# Refining a nanobody against a HigA antidote protein

A tryptophan, with its broad double ring, sits on a helix of the target, an addiction module antidote protein of the HigA family from Idiomarinaceae. We follow a nanobody (VHH) as replacements are tried against this target. The structures and outcomes come from a structural model: they are plausible predictions, untested by experiment.

Target sequence, possibly a single domain: MNTYKSKLPIKHSGRLFSERFLSRYDITVKNAAQKLYLHPSTLSRFLNGQIAVSCSLALKLEIATGVSAQFWIAWQNDYDLQQIEMLRKERIDAEPLLDIA

Starting nanobody: QVQLVESGGGLVQAGGSLKVSCAASGRRLSFFETAWFRQAPGKEREFVSGIWVNSRTEYADSVKGRFTISRDNTKNTVSLQMDSLKPEDTAVYYCAASEDFFIDLGKPEQFDYWGQGTQVTVSS

Co-folded model of the target and the binder:
Amino acid sequence: MNTYKSKLPIKHSGRLFSERFLSRYDITVKNAAQKLYLHPSTLSRFLNGQIAVSCSLALKLEIATGVSAQFWIAWQNDYDLQQIEMLRKERIDAEPLLDIA
Amino acid sequence: QVQLVESGGGLVQAGGSLKVSCAASGRRLSFFETAWFRQAPGKEREFVSGIWVNSRTEYADSVKGRFTISRDNTKNTVSLQMDSLKPEDTAVYYCAASEDFFIDLGKPEQFDYWGQGTQVTVSS
């Protein structure tokens, strides 16, 4: 049992898809790209976390997996919000547009 | 990665009703397949009811028509409304969650996270 609030990393939605569907059912990237009507390079970038799930991809995943498009979008959003909090600890190159008192 | 805490247990007379709730922190329960299990003294943990990520529900035969599972995504809770309670329903009720999709909800070994349990006692 977890006795405190978990801060463990949320997986990118592409990694979730890879692990829970492709690896679990021994589906190749080539076969998945064919069934999703995607270029294999586009799918690989998604699986590696280099691109987020798009609305179009979320609908394709819903058809392919039975897990709703809303699920994929919400998952990616939670991942992105966690990434923001981790990145706050780093230097971010930007300056204010406005003089705020 | 998700912490589960059950509440709402207690003592109730046969024929009565009780609602147990499972509150989650750390992650949204809508991302997990969740289920209620119960364990009476000296018995193995048994499936009561569950809800898949696609919101479909399942019930053990012994509770169908008397129990209703629901998920409230705003409160991040899964609840079990228990009506027409019988002494046989006496048990510790556990909330469980799984990261896998479309699992066999009836198999406790498929769940990754468990609450501490809440006691339900039905007097005759």
């Amino acid at each position: 049992m977890n006795t405190y609030k978990s801060k463990l990393p949320i997986k990118h939605s592409g990694r979730l898809f890879s692990e829970r569907f492709l690896s679990r059912y021994d589906i190749t990237v080539k076969n998945a790209a064919q069934k999703l009507y995607l270029h294999p390079s586009t799918l690989s970038r998604f699986l590696n976390g280099q691109i987020a799930v798009s609305c179009s991809l979320a609908l394709k995943l819903e058809i392919a997996t039975g897990v709703s498009a809303q699920f994929w979008i919400a998952w990616q959003n939670d991942y992105d919000l966690q990434q923001i909090e981790m990145l706050r600890k780093e230097r971010i190159d930007a300056e204010p547009l406005l003089d705020i008192a | 990665q998700v912490q589960l805490v059950e509440s709402g247990g207690g003592l109730v007379q046969a024929g009565g009703s009780l609602k147990v709730s499972c509150a989650a922190s750390g992650r949204r329960l809508s991302f997990f397949e969740t289920a209620w299990f119960r364990q009476a003294p000296g018995k193995e943990r048994e499936f009561v009811s569950g809800i898949w990520v696609n919101s479909r529900t399942e019930y053990a035969d012994s509770v169908k028509g008397r129990f209703t599972i629901s998920r409230d995504n705003t409160k991040n809770t899964v609840s079990l409304q228990m009506d027409s309670l019988k002494p046989e329903d006496t048990a510790v009720y556990y909330c469980a969650a799984s990261e896998d999709f479309f699992i066999d909800l009836g198999k406790p070994e498929q769940f990754d996270y468990w609450g501490q349990g809440t006691q339900v006692t039905v007097s005759s």

Numbering runs sequentially along each chain, without an antibody scheme. Each design is built on the best design so far and compared with it, and replacements carry forward only when they improve on it.

## Design 1: F31→Y + F102→L

The nanobody's F31, in CDR1, gains a hydroxyl, while F102, in CDR3, trades its ring for a branched chain. The starting design has no reliable placement, so neither has known contacts. Predicted affinity decreases. The variant is just as hard to place, which leaves the cause open.

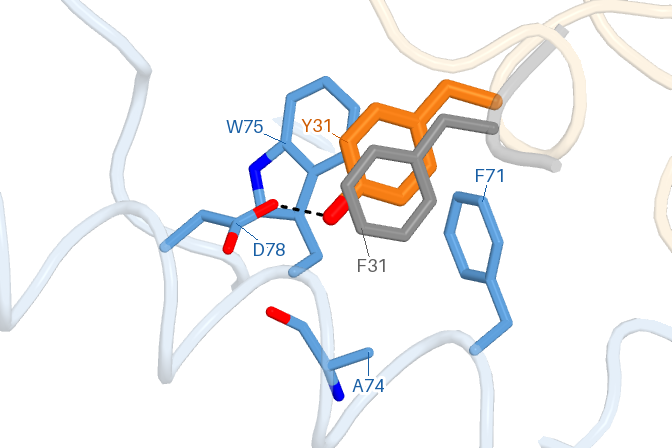
F31→Y near F71, A74, W75 and D78, with the old side chain gray, the new one orange and target residues blue. In every panel, a dashed line is a polar contact in that particular model; the text follows the consensus of the predictions, so the two can differ.

## Design 2: F101→Y + F102→L

Both replacements fall on adjacent CDR3 phenylalanines, again with no established partners. The pair is predicted to diminish binding. With neither structure trustworthy, there are no contacts to explain why.

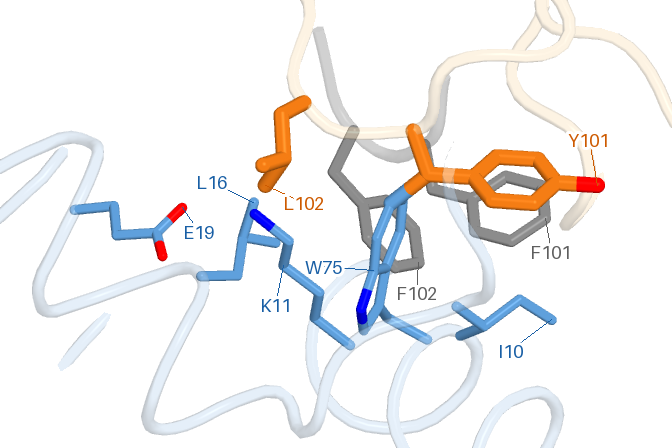
F101→Y + F102→L near the target's I10, L16 and W75, with the old binder laid onto the new pose.

## Design 3: G26→L + F32→Y

In CDR1 of the still unplaced nanobody, a flexible glycine gains a hydrophobic side chain and a phenylalanine gains a hydroxyl. Predicted affinity increases, making this the best design so far.

A credible complex now emerges. L26 rests against the target's L8, and hydrogen bonds involving the backbone link it to Y4, K7 and L8. Y32 has no consistent partner. Leucine may help secure the target's N-terminal stretch, although the two replacements cannot be credited separately.

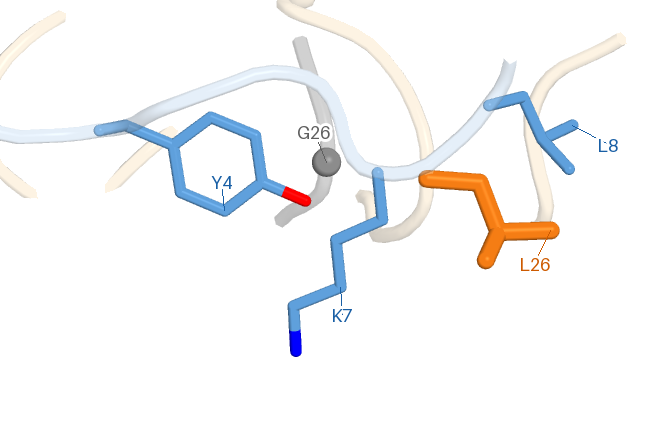
G26→L beside the target's Y4, K7 and L8.

## Design 4: F101→I

The nanobody's F101 lies against the target's R20, F21, V67 and F71. Isoleucine keeps it hydrophobic but removes the ring, and is predicted to diminish binding. The placement becomes uncertain, suggesting that this partly aromatic patch needs a particular shape as well as a nonpolar surface.

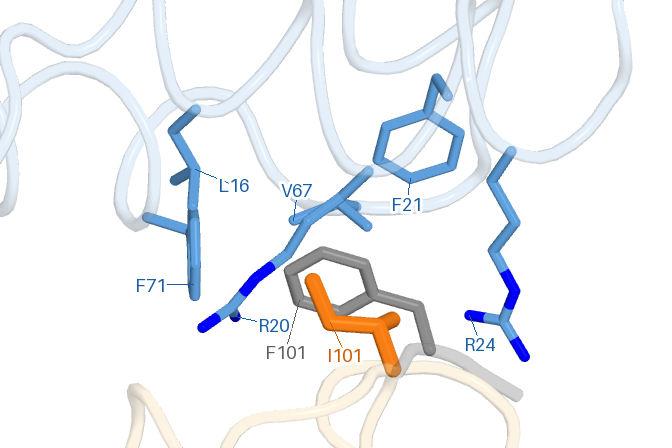
F101→I among the target's L16, R20, F21, V67 and F71.

## Design 5: F101→Y

Tyrosine preserves the ring that meets the target's R20, F21, V67 and F71, adding a hydroxyl at its tip. Predicted affinity decreases sharply, and the model cannot settle on a complex. The hydroxyl may lack room or a hydrogen-bonding partner here.

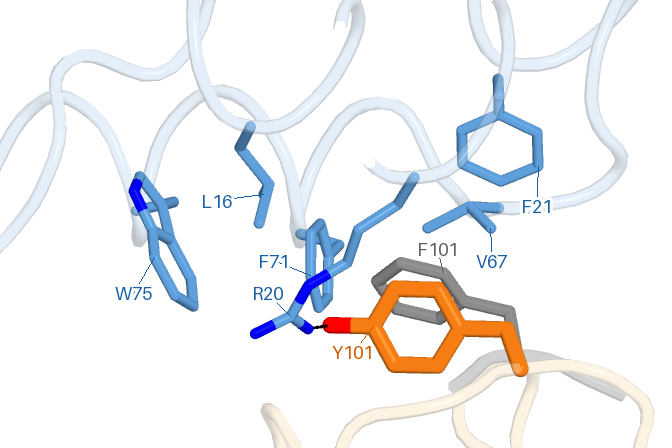
F101→Y with the target's R20, F21, V67, F71 and W75.

## Design 6: N54→T + D100→Y

N54, in CDR2, only grazes the target's G66, while D100, in CDR3, forms salt bridges with its R20 and R24. Replacing both is predicted to diminish binding. No dependable pose remains. Losing a negative charge beside these arginines is a plausible cause, though it is not tested alone.

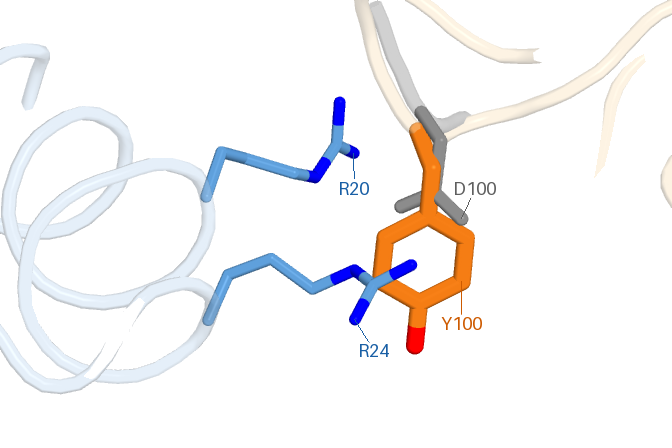
D100→Y next to the target's R20 and R24.

## Design 7: F31→L

The nanobody's F31 nestles against the target's I10, F71, A74, W75 and D78. With leucine in its place, predicted affinity decreases steeply. The variant cannot be positioned reliably, perhaps because a smaller, branched chain matches W75 and F71 less well than a flat ring does.

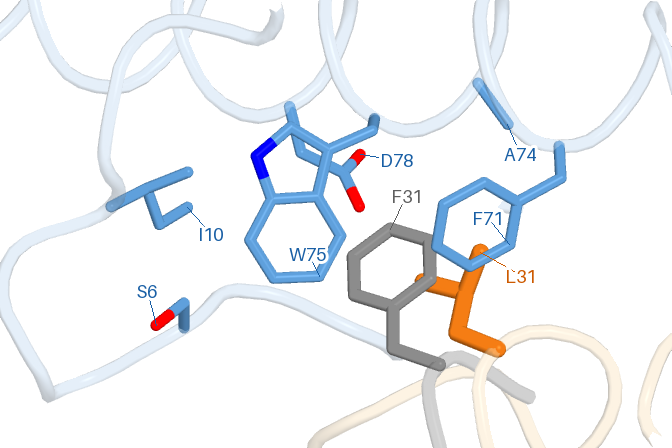
F31→L facing the target's I10, F71, A74, W75 and D78.

## Design 8: R28→L + F101→L

R28, in CDR1, forms a salt bridge with the target's D78 and hydrogen-bonds to the backbone of Y4, lying against both. F101 covers the target's patch around F21. Leucine at both positions is predicted to diminish binding greatly. The pose is lost, and either the missing charge or the missing ring could be responsible.

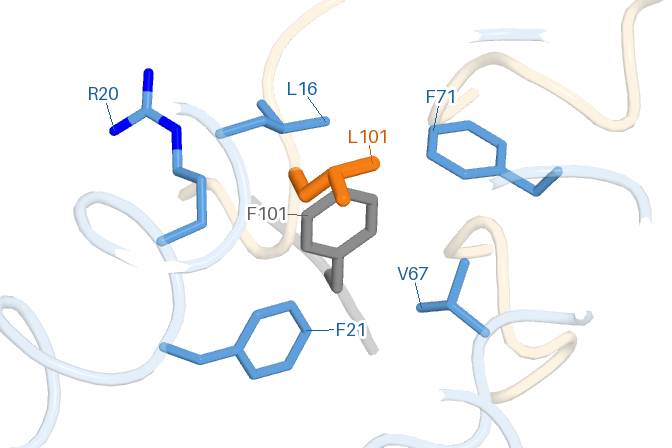
F101→L near the target's L16, R20, F21, V67 and F71.

## Design 9: F31→E

Glutamate puts a negative charge where F31 meets the target's I10, F71, A74, W75 and D78. Predicted affinity decreases. The complex becomes ill defined, as might be expected of a carboxylate pressed between nonpolar groups and the like charge of D78.

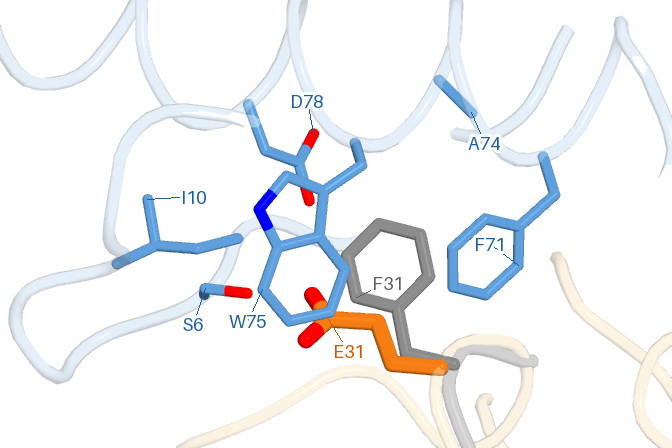
F31→E laid onto the earlier design's pose, near the target's F71, W75 and D78.

## Design 10: F101→D

A short, acidic side chain replaces the ring touching the target's R20, F21, V67 and F71. The result is a large decrease in predicted affinity, with no convincing placement. Aspartate could in principle pair with R20, but that apparently cannot make up for the lost hydrophobic surface.

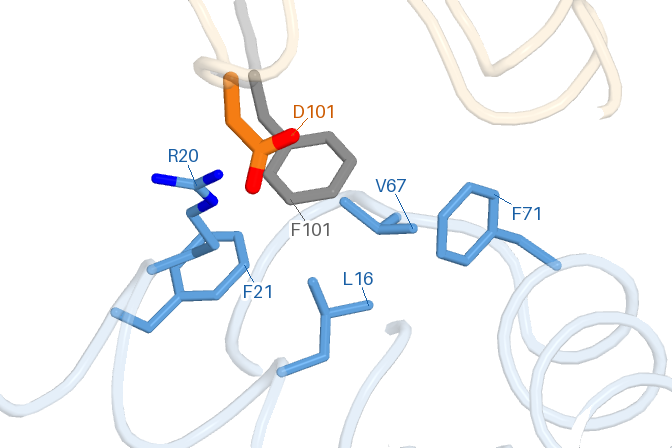
F101→D laid onto the earlier design's pose, near the target's R20, F21 and F71.

## Design 11: N54→T + E58→K

Both positions are in CDR2, where N54 brushes the target's G66 and E58 has no lasting contact. The pair is predicted to boost binding and joins L26 and Y32 in the best design so far.

T54 now sits against the target's loop residues G66 and V67, while K58 stays clear. CDR3 also shifts: F101 leaves V67, and F102 moves from G66 and V67 to F21. Threonine's methyl group may suit the loop, but the charge reversal at 58 could also contribute.

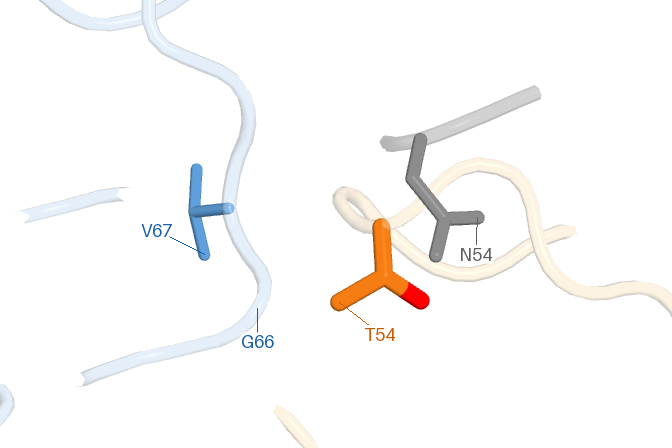
N54→T against the target's G66 and V67.

## Design 12: E99→R

E99, in CDR3, makes a backbone hydrogen bond with the target's R20. Reversing its charge is predicted to diminish binding. R99 only skims R20 and the hydrogen bond is gone, possibly because the positive side chains repel each other.

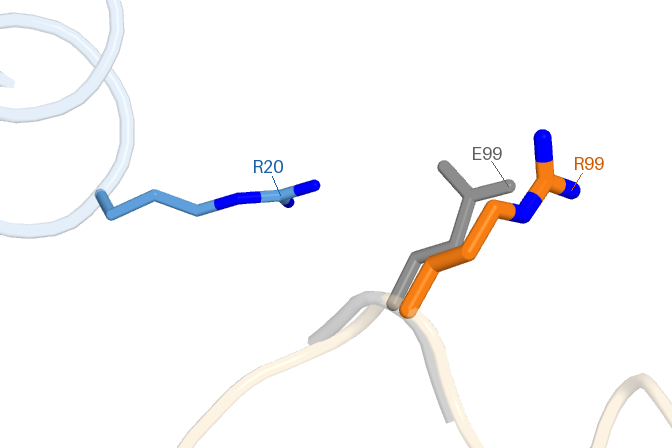
E99→R beside the target's R20.

## Design 13: F31→L

This replacement returns with T54 and K58 in place, and with F31 still touching the target's I10, F71, A74, W75 and D78. Predicted affinity again decreases steeply. The placement dissolves, so the CDR2 changes do not appear to relieve the need for this ring.

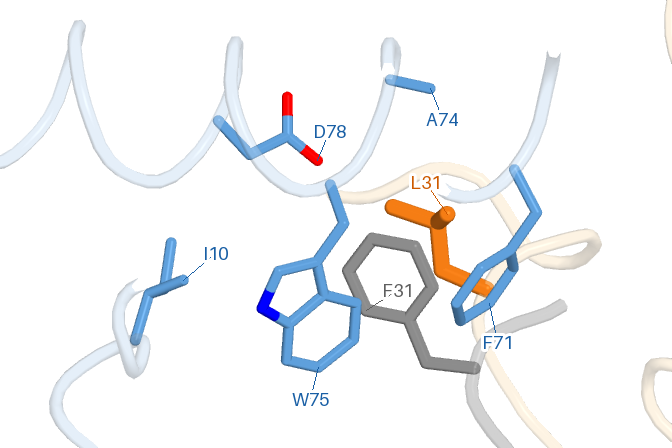
F31→L amid the target's I10, F71, A74, W75 and D78.

## Design 14: R28→N + F31→W

Neutral asparagine replaces the arginine paired with the target's D78, and a larger ring system replaces the phenylalanine beside its F71 and W75. Together they are predicted to diminish binding severely. No trustworthy complex forms. Crowding at 31, the lost salt bridge, or both may be to blame.

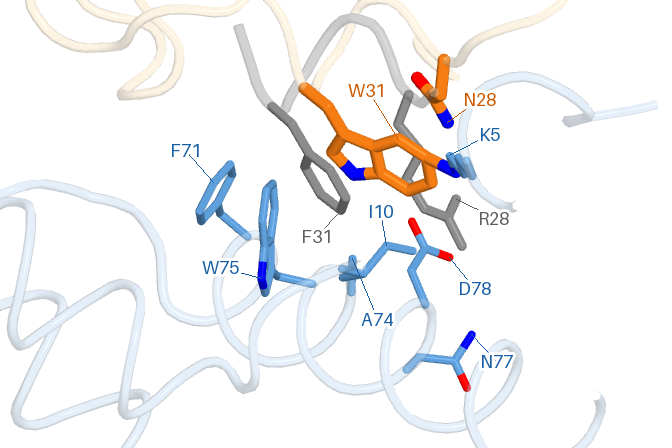
F31→W + R28→N around the target's F71, W75, N77 and D78.

## Design 15: T54→S

Serine keeps the hydroxyl of T54, which lies on the target's G66 and V67, but lacks its methyl group. Predicted affinity decreases.

S54 holds no consistent contact, while F101 returns to V67 and F102 to both loop residues. This single replacement suggests that the methyl group helps CDR2 occupy the loop.

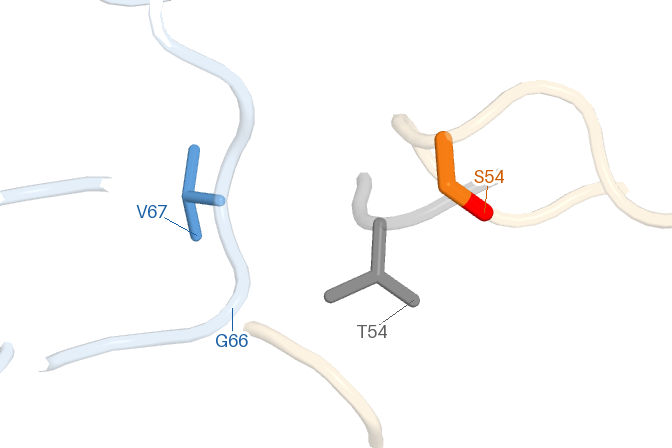
T54→S by the target's G66 and V67.

## Design 16: S30→E + F102→Y

S30, in CDR1, lightly touches the target's F71, and F102 rests on its F21. Adding a charge to one and a hydroxyl to the other is predicted to diminish binding.

Y102 keeps F21 and gains a hydrogen bond to the target's backbone at T65. E30 merely grazes F71 and A74, and the nanobody's F31 loses I10. The new bond may not repay the cost of bringing a carboxylate near nonpolar residues.

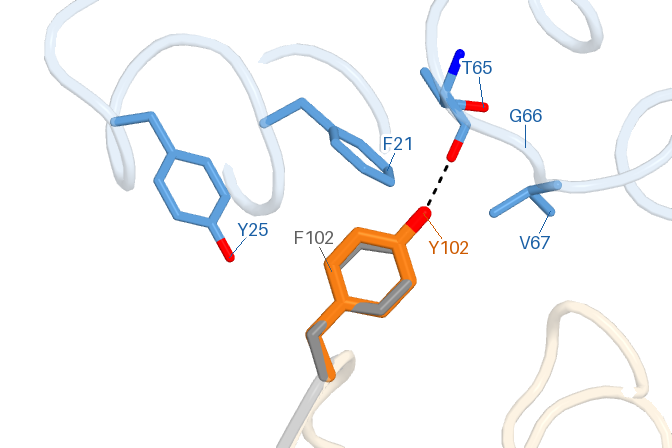
F102→Y near the target's F21, Y25 and T65.

## Design 17: F31→H

Histidine offers a smaller, more polar ring where F31 contacts the target's I10, F71, A74, W75 and D78. Predicted affinity decreases by a wide margin, and the pose becomes doubtful. Aromaticity alone seems insufficient: phenylalanine's size and nonpolar character probably matter too.

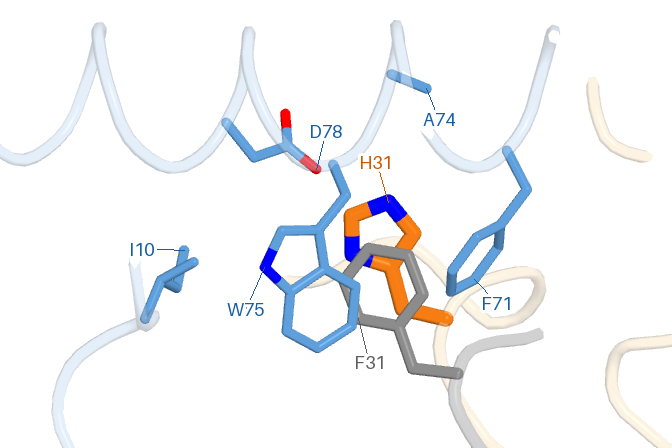
F31→H near the target's I10, F71, A74, W75 and D78.

## Design 18: W52→D

W52, in CDR2, has no stable contact with the target. Exchanging this bulky residue for a small acidic one is predicted to boost binding, and D52 is carried into the best design so far.

D52 also stays off the target. In CDR1, R28 gains the target's A74, R27 loses a hydrogen bond to the backbone of L8, and F31 loses I10. These shifts do not readily explain the gain, which may be indirect.

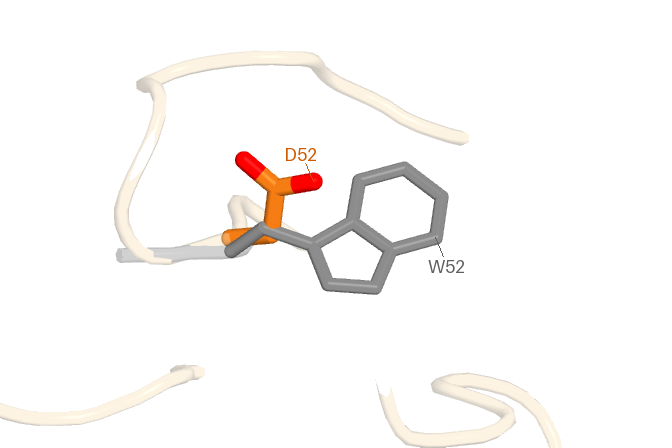
W52→D, with no target residue close enough to be drawn.

## Design 19: R28→H + T54→L

R28 lies against the target's A74 and forms a salt bridge with D78, while T54 meets its G66 and V67. Histidine and leucine here are predicted to diminish binding substantially.

L54 retains the loop contacts, but H28 disengages and the nanobody's R27 takes over the bridge to D78. That points toward the loss of R28, although a poorer fit for leucine cannot be excluded.

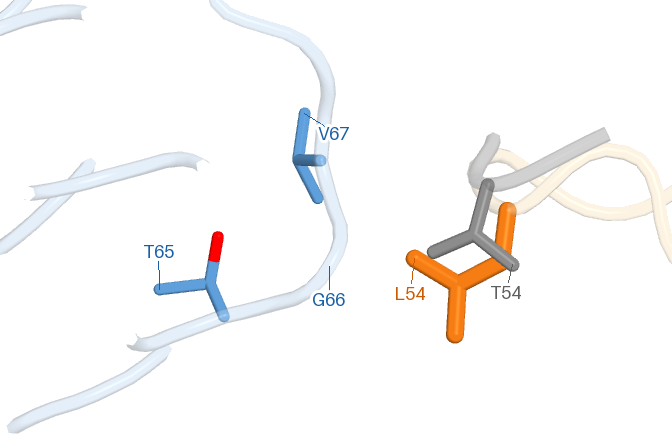
T54→L alongside the target's T65, G66 and V67.

## What the target wants from a binder

The best design overall is design 18, carrying G26→L + F32→Y + W52→D + N54→T + E58→K. Its predicted affinity is far above that of the start, though the modelled interface is only moderately certain.

Final nanobody: QVQLVESGGGLVQAGGSLKVSCAASLRRLSFYETAWFRQAPGKEREFVSGIDVTSRTKYADSVKGRFTISRDNTKNTVSLQMDSLKPEDTAVYYCAASEDFFIDLGKPEQFDYWGQGTQVTVSS

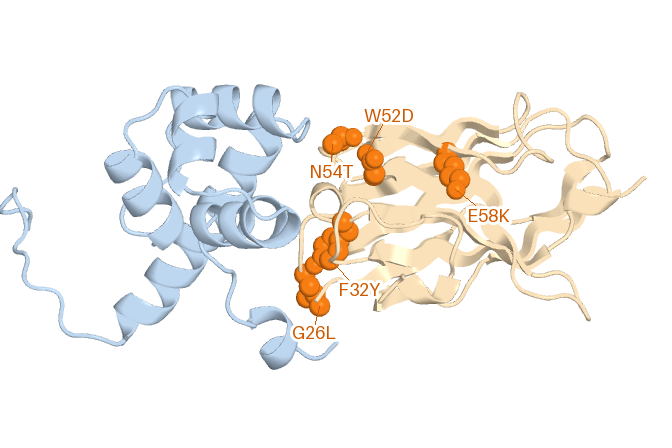
The final complex, with the target pale blue, the binder pale orange and side chains that differ from the start as orange spheres.

Above all, the predictions favor phenylalanine at two nanobody positions. F31 meets the target's helical F71, A74, W75 and D78, and F101 meets its L16, R20, F21 and F71, with the nanobody's F102 also on F21. Every design that alters 31 or 101 fares worse, so aliphatic, charged and more polar replacements look best avoided there.

Around these rings, the predictions favor arginine at 28 to pair with the target's D78, although it is never replaced alone, and threonine over serine at 54 for the G66–V67 loop. The nanobody's Q1 and R27 add contacts with the target's L8 and I10. Keeping 99 and 100 acidic also appears sensible, particularly avoiding a positive charge at 99 beside the target's R20.

Finally, the predictions favor keeping L26, Y32, D52 and K58, although none shows a steady contact in the final model and only D52 is tested on its own.